# Varying a minibinder against MalK

The target is the bacterial maltose/maltodextrin transport ATP-binding protein MalK.

Target sequence: MQMRTEIRSLHLRLKTTTVYVTHDQIEAMTMADRIVVMRDGHIAQAGAPLDLYDRPANTFVAGFIGSPAMNLIEGVGEGASVAAGGLRLPAMGASEGRKVIYGIRPEHLQLGASAEAPGLDAVVKVVEPTGSETHLVTEAGGREVVAVSRERVAVRPGDRVRLQADPVRAHLFDAGTGERIN

Starting binder: GDHPALIAVKSQDNLDYDKVDFDLPFGISVRAAAEQIAENIRKVFAKQKAENGDDDDYEVFFIYAN

This is the structural model for those sequences.
Amino acid sequence: MQMRTEIRSLHLRLKTTTVYVTHDQIEAMTMADRIVVMRDGHIAQAGAPLDLYDRPANTFVAGFIGSPAMNLIEGVGEGASVAAGGLRLPAMGASEGRKVIYGIRPEHLQLGASAEAPGLDAVVKVVEPTGSETHLVTEAGGREVVAVSRERVAVRPGDRVRLQADPVRAHLFDAGTGERIN
Amino acid sequence: GDHPALIAVKSQDNLDYDKVDFDLPFGISVRAAAEQIAENIRKVFAKQKAENGDDDDYEVFFIYAN
């Protein structure tokens, strides 16, 4: 069958089901009822868009779904936190001594009101204003950490900032397998 | 095709996604996976039509987008 109209327009006129392949995760996340993420001939995860965003099953999906990509930081669990390069990353279920990958989405990191607020010490490297958001590329504990601010920020490259993460928003993955553990 | 890839399903019918078989053979290509999923959806619709006795035709389109 030849398609001359956009998939969206066809869906509105006919009671149809469409299965389509794309590399555009933003398109898929906004349009689909179900998404299958494929990696090397395997299903990495299948589910509704919000399930993939909210509860990625592994680090591959976590890094691929969402823009900018989830921050993924190797560390060791300390119960209520993950220790990584001098950082203490608040998390729930970070079993003591377990090698984990800590995940936090850029949009779930917030700039602290002051350098004395609880959080992660970071140095701003790049400031990318996009109109409605500002993307901050920072360095914390020797690692790149990306944050998104929905407010105008008066920060410049080289500035020291404090980044705050809610432990409820933290994702934990096994360091050896990459599979979700919380 | 490049990895990763996404297979997206959008339905304006009463598709019971819980009955669609998403288990696929290892090493399957993305195109073959998408074609198999489309076929599995057609099987679900055929069963739904038979069980419910409805007259509706269920159209399943496969589109390969870059």

All structures and outcomes here are model predictions, and experiments might show something different.

## Aspartate in place of Ile7

The binder's Ile7, on its first strand, pairs backbones with target Val36 and rests against target Met38. What does aspartate do here?

Predicted affinity falls sharply, and the starting design remains the incumbent. The model cannot place the variant reliably. A likely reason is that a charge is costly to bury on a nonpolar surface.

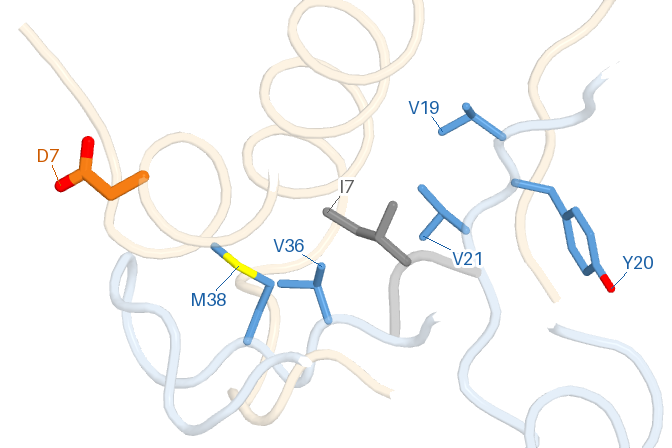
Aspartate (orange) in place of Ile7 (gray), overlaid on the incumbent's pose, with target Val19, Tyr20, Val21, Val36 and Met38 in blue. These views use one predicted model apiece and draw its polar contacts as dashes; the description keeps to bonds found in a majority of the models.

## Leucine in place of Asp13, tyrosine in place of Phe22

In the binder's loops, Asp13 touches target Lys15 and Phe22 touches target Val36. How do leucine and tyrosine fare?

The pair scores far below the incumbent and is dropped. No dependable bound structure emerges, so contacts cannot show which swap is responsible.

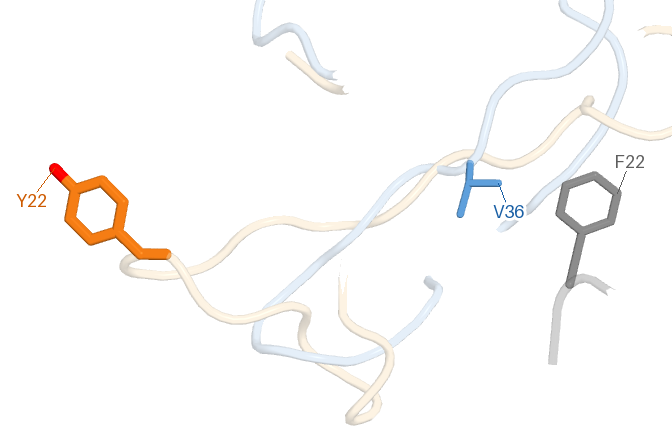
Tyrosine in place of Phe22, overlaid on the incumbent's pose beside target Val36.

## Alanine in place of Pro4

The binder's loop residue Pro4 lies against target Phe60 and Phe64. Does its ring matter?

The swap is predicted to be tolerated, and the incumbent stays. Alanine touches both phenylalanines, and its backbone hydrogen-bonds to target His23, so a small nonpolar residue appears sufficient.

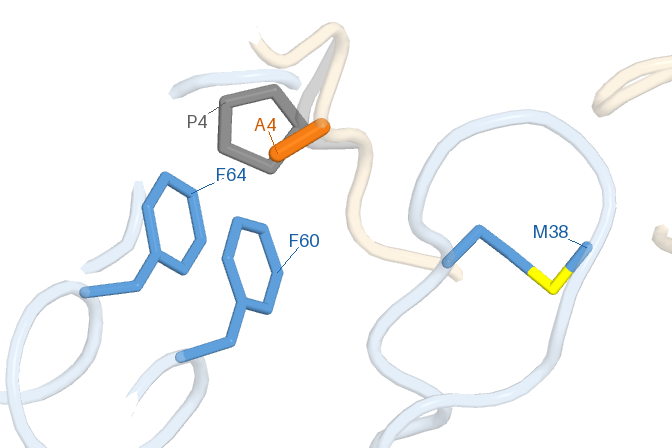
Alanine in place of Pro4, with target Met38, Phe60 and Phe64.

## Alanine in place of Asp13, glutamine in place of Phe61

Binder Asp13 touches target Lys15. Phe61, on the binder's second strand, leans on target Thr16 and pairs backbones with target Thr17 and Val19. What follows from changing both?

Predicted affinity rises, and this variant becomes the incumbent. The new residues keep the same contacts, which leaves the gain unexplained. Glutamine may suit the threonine-rich strand better than a bulky ring, but neither swap is tested alone.

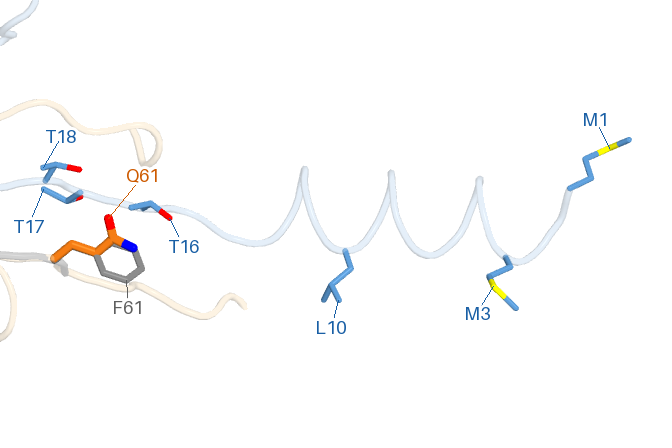
Glutamine in place of Phe61, with target Met1, Met3, Leu10, Thr16, Thr17 and Thr18.

## Tryptophan in place of Ala65

Ala65, near the binder's C-terminus, only grazes target Val21. What does a much larger side chain bring?

The variant scores level with the incumbent and is not kept. Tryptophan reaches target Met3 and Tyr20 and makes a backbone hydrogen bond with target Val21. Extra contact at this edge apparently adds little.

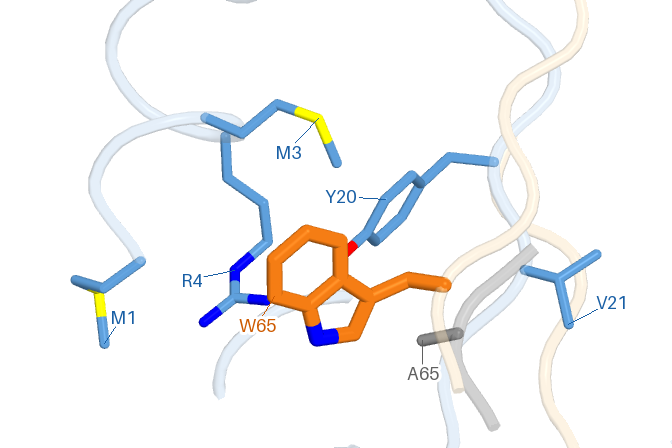
Tryptophan in place of Ala65, with target Met1, Met3, Arg4, Tyr20 and Val21.

## Asparagine in place of Ser11, tryptophan in place of Ala38

Ser11, on the binder's first strand, nestles against target Thr17 and hydrogen-bonds to it, while its backbone bonds to target Asp33. Ala38, in the binder's helix, touches target Val19. How do larger residues fare?

By the model, this variant is much less likely to bind, so the incumbent stands. Asn11 keeps the hydrogen bonds but loses the packing, Trp38 still meets target Val19, and binder Tyr17 loses its bond to target Asp33. Added bulk at either site may push neighbours out of position.

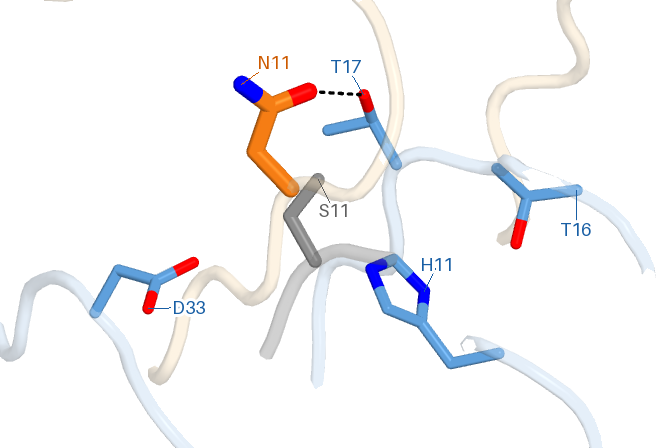
Asparagine in place of Ser11, with target His11, Thr16, Thr17 and Asp33.

## Histidine in place of Ser11, glutamine in place of Asp56

Binder Ser11 links target Thr17 and Asp33, and the binder's loop residue Asp56 forms salt bridges with target Arg13 and Lys15. What happens when both change?

The pair is predicted to be severely damaging and is discarded. His11 touches both partners but lacks the hydrogen bond to target Thr17, and binder Tyr17 again loses its bond to target Asp33. Gln56 trades the salt bridges for a bond to target Arg13's backbone. Crowding, lost charge pairing or both could be responsible.

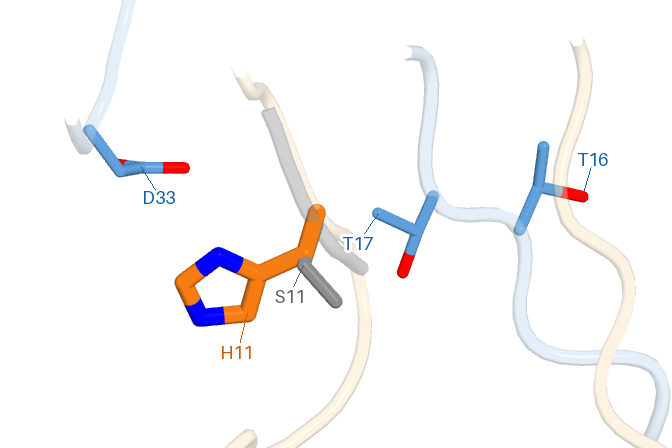
Histidine in place of Ser11, with target Thr16, Thr17 and Asp33.

## Leucine in place of Phe22, phenylalanine in place of Ile28

In the binder's long loop, Phe22 contacts target Val36 and Ala46, and Ile28 shares a backbone hydrogen bond with target Gly41. Does moving the aromatic ring matter?

Predicted affinity hardly moves, and the incumbent remains. Leu22 settles against target Ile43, while Phe28 only brushes target Gly41. This loop seems to allow alternative nonpolar arrangements.

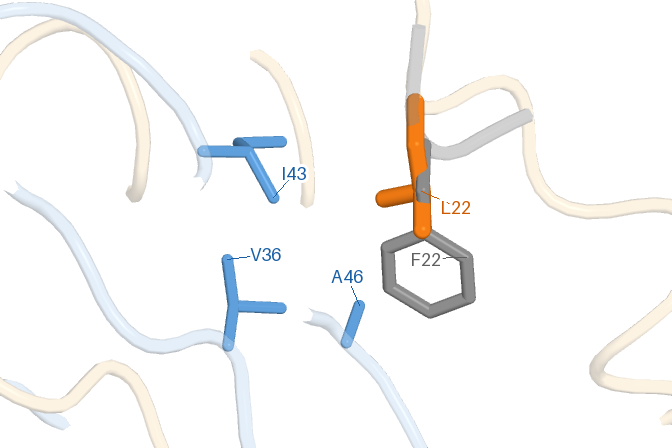
Leucine in place of Phe22, with target Val36, Ile43 and Ala46.

## Serine in place of Asp2, asparagine in place of Glu59

Binder Asp2 forms a salt bridge with target Arg39 but sits near the like-charged target Asp40. Glu59, on the binder's second strand, pairs backbones with target Lys15 and Thr17. What does removing both charges do?

The variant scores about the same, so neither swap is retained. Ser2 makes little contact. Asn59 keeps the bond to target Thr17 and touches target Leu14. Lost attraction and relieved repulsion may roughly cancel.

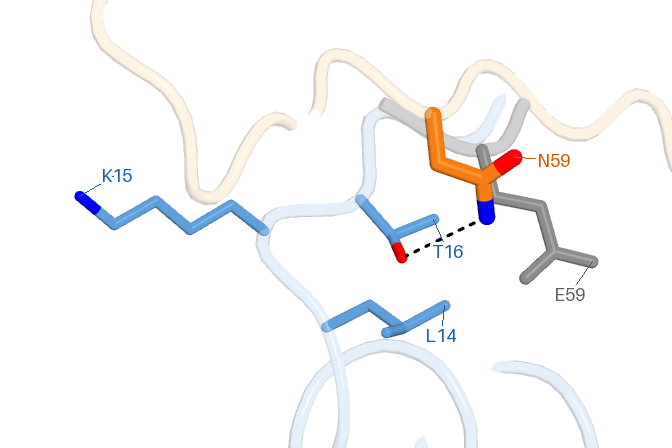
Asparagine in place of Glu59, with target Leu14, Lys15 and Thr16.

## Threonine in place of Ile28

Binder Ile28 hydrogen-bonds to target Gly41, backbone to backbone. How does a smaller, polar residue compare?

By the model, binding is about as likely as before, and the incumbent holds. Threonine preserves the bond, which probably depends little on the side chain.

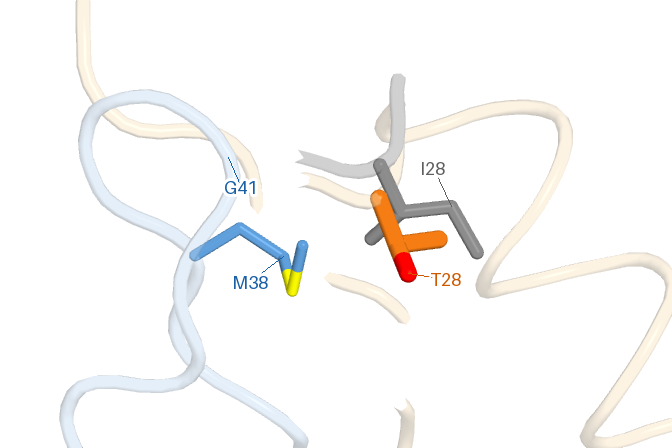
Threonine in place of Ile28, with target Met38 and Gly41.

## Glycine in place of Phe26, proline in place of Gly27

The binder's loop residue Phe26 rests on target His42, and its neighbour Gly27 makes a backbone hydrogen bond with target Gly41. What comes of replacing them together?

The pair is predicted to be advantageous and joins the incumbent. Both new residues merely skim target Gly41 and His42, although binder Phe22 gains contact with target Arg34. Flexible glycine beside rigid proline may favor a better loop shape, but the local contacts do not explain the gain.

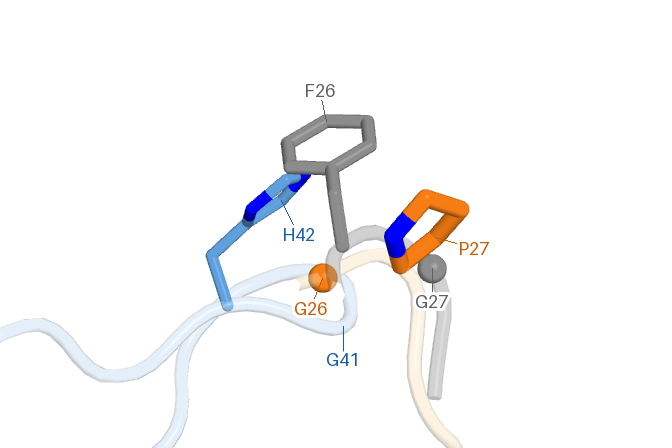
Glycine in place of Phe26 and proline in place of Gly27, with target Gly41 and His42.

## Isoleucine in place of Phe62

Phe62, on the binder's second strand, covers target Val19 and Val21. How does isoleucine compare?

It scores above the incumbent and is carried forward. Ile62 scarcely reaches either valine, yet binder Leu6 and Ala8 now meet target Ala28, and binder Asp18 forms a salt bridge with target Arg34. A smaller, beta-branched residue suits a strand and may let the binder seat better.

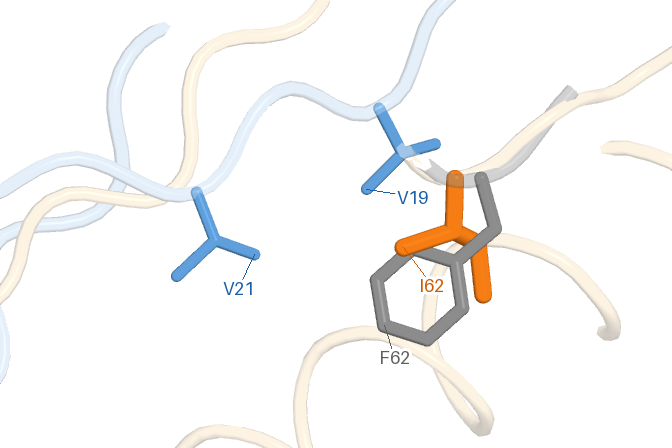
Isoleucine in place of Phe62, with target Val19 and Val21.

## Aspartate in place of Leu6

Leu6, on the binder's first strand, sits among target Thr22, Gln25, Ala28, Ile35, Val37 and Phe64. What is the effect of aspartate?

Predicted affinity falls, and leucine stays. Asp6 retains a backbone bond with target Thr22 but packs against only target Ile35 and Phe64. A short, charged side chain probably fills this largely nonpolar pocket poorly.

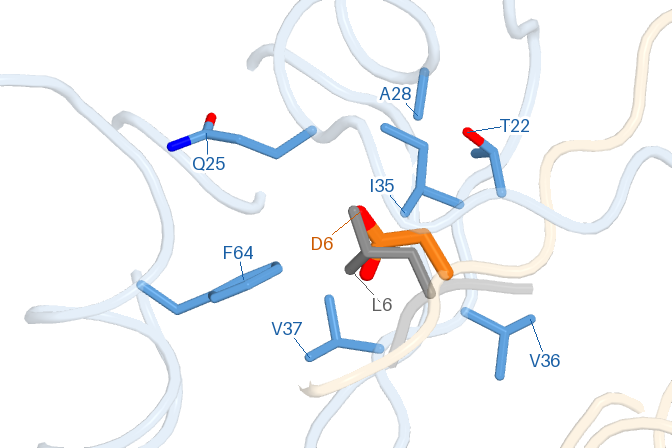
Aspartate in place of Leu6, with target Thr22, Gln25, Ala28, Ile35, Val37 and Phe64.

## Isoleucine in place of both Val9 and Gln61

Binder Val9 pairs backbones with target Asp33 and Arg34. Binder Gln61, besides its strand pairing, touches target Thr16 and hydrogen-bonds to target Thr18. What do two isoleucines change?

They are predicted to be tolerated, without displacing the incumbent. Backbone pairing survives, Ile9 touches target Arg34, and Ile61 packs against target Thr18 instead of bonding to it. The added packing may offset losses, including binder Asp18's salt bridge.

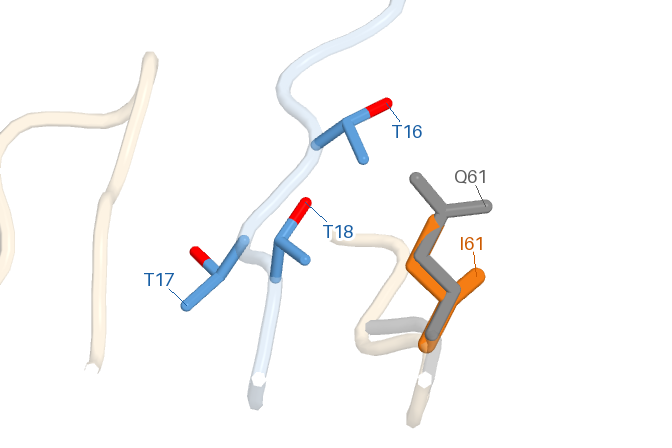
Isoleucine in place of Gln61, with target Thr16, Thr17 and Thr18.

## Glutamate in place of Ala8, threonine in place of Tyr17

Binder Ala8 pairs backbones with target Tyr20 and touches target Ala28. The binder's loop residue Tyr17 lies across target Asp33 and Arg34, hydrogen-bonding to the aspartate. How does this pair fare?

It scores far below the incumbent and is set aside. Glu8 makes more contacts but approaches the negative charge of target Glu27. Thr17 bonds to target Arg34 and gives up target Asp33. Repulsion, the lost bond or both may account for the fall.

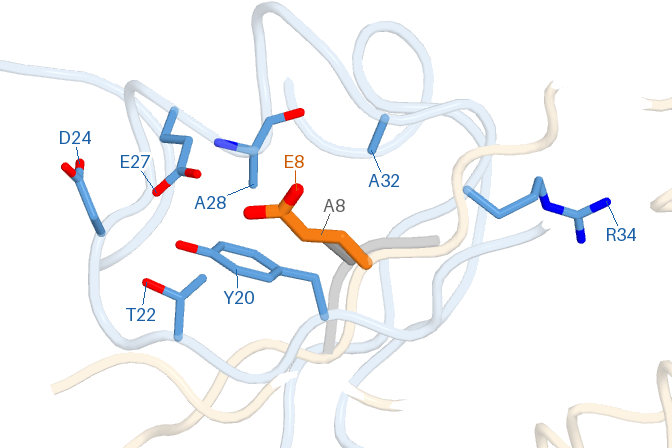
Glutamate in place of Ala8, with target Tyr20, Thr22, Glu27, Ala28 and Ala32.

## Asparagine in place of Glu59

Binder Glu59 pairs backbones with target Lys15 and Thr17. What does asparagine do on its own?

Predicted affinity is essentially unchanged, and the incumbent stays. Asn59 keeps both bonds and adds one to target Thr16, suggesting that the backbone matters most here.

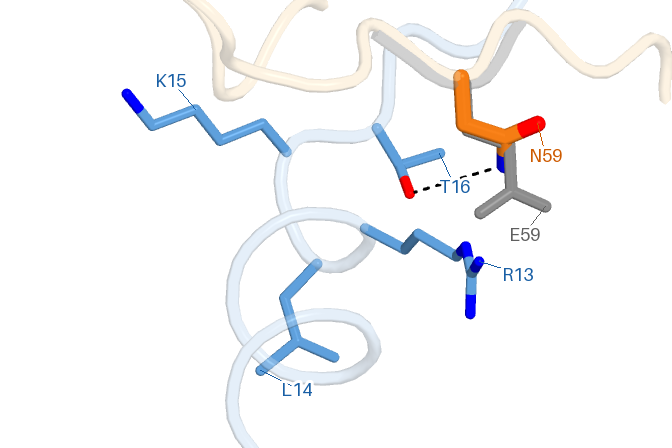
Asparagine in place of Glu59, with target Arg13, Leu14, Lys15 and Thr16.

## The resulting design

The best design overall: GDHPALIAVKSQANLDYDKVDFDLPGPISVRAAAEQIAENIRKVFAKQKAENGDDDDYEVQIIYAN

It differs from the start by carrying Ala13, Gly26, Pro27, Gln61 and Ile62. It scores far above the start, and its interface is confidently predicted.

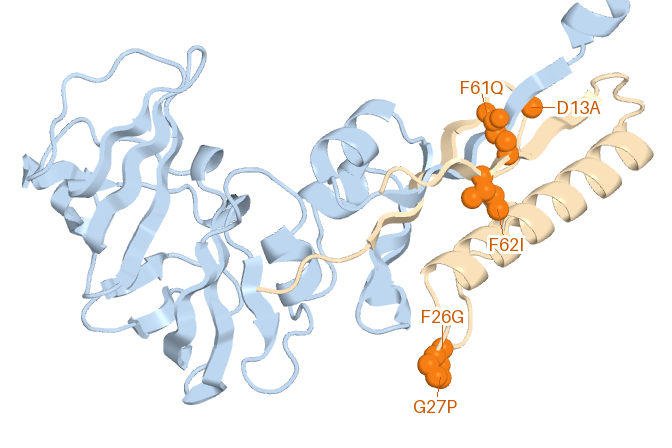
The final complex, with the target pale blue, the binder pale orange and side chains that differ from the start as orange spheres.

## What MalK wants from a binder

The predictions favor two binder strands, around positions 5–11 and 59–63, that pair backbones with the target's Lys15–Thr22 stretch, the first also pairing with target Asp33–Met38. They favor nonpolar side chains at binder positions 6 and 7, where aspartate is damaging, and a compact residue such as proline or alanine at position 4.

Near target Asp33, the favored binder residues are a small, hydrogen-bonding Ser11 and Tyr17, with alanine at position 8. Larger residues at 11, an acid at 8 and loss of Tyr17's hydrogen bond are best avoided, though this evidence comes from paired swaps.

On the binder's second strand, isoleucine is favored over phenylalanine at 62, and glutamine or isoleucine serves at 61 in designs carrying Ala13. The loop favors Gly26 and Pro27 together, while positions 28, 59 and 65 accept the alternatives tried. More contact alone does not reliably raise predicted affinity, so the predictions favor side chains that fit around the strand pairing without crowding it or burying a charge.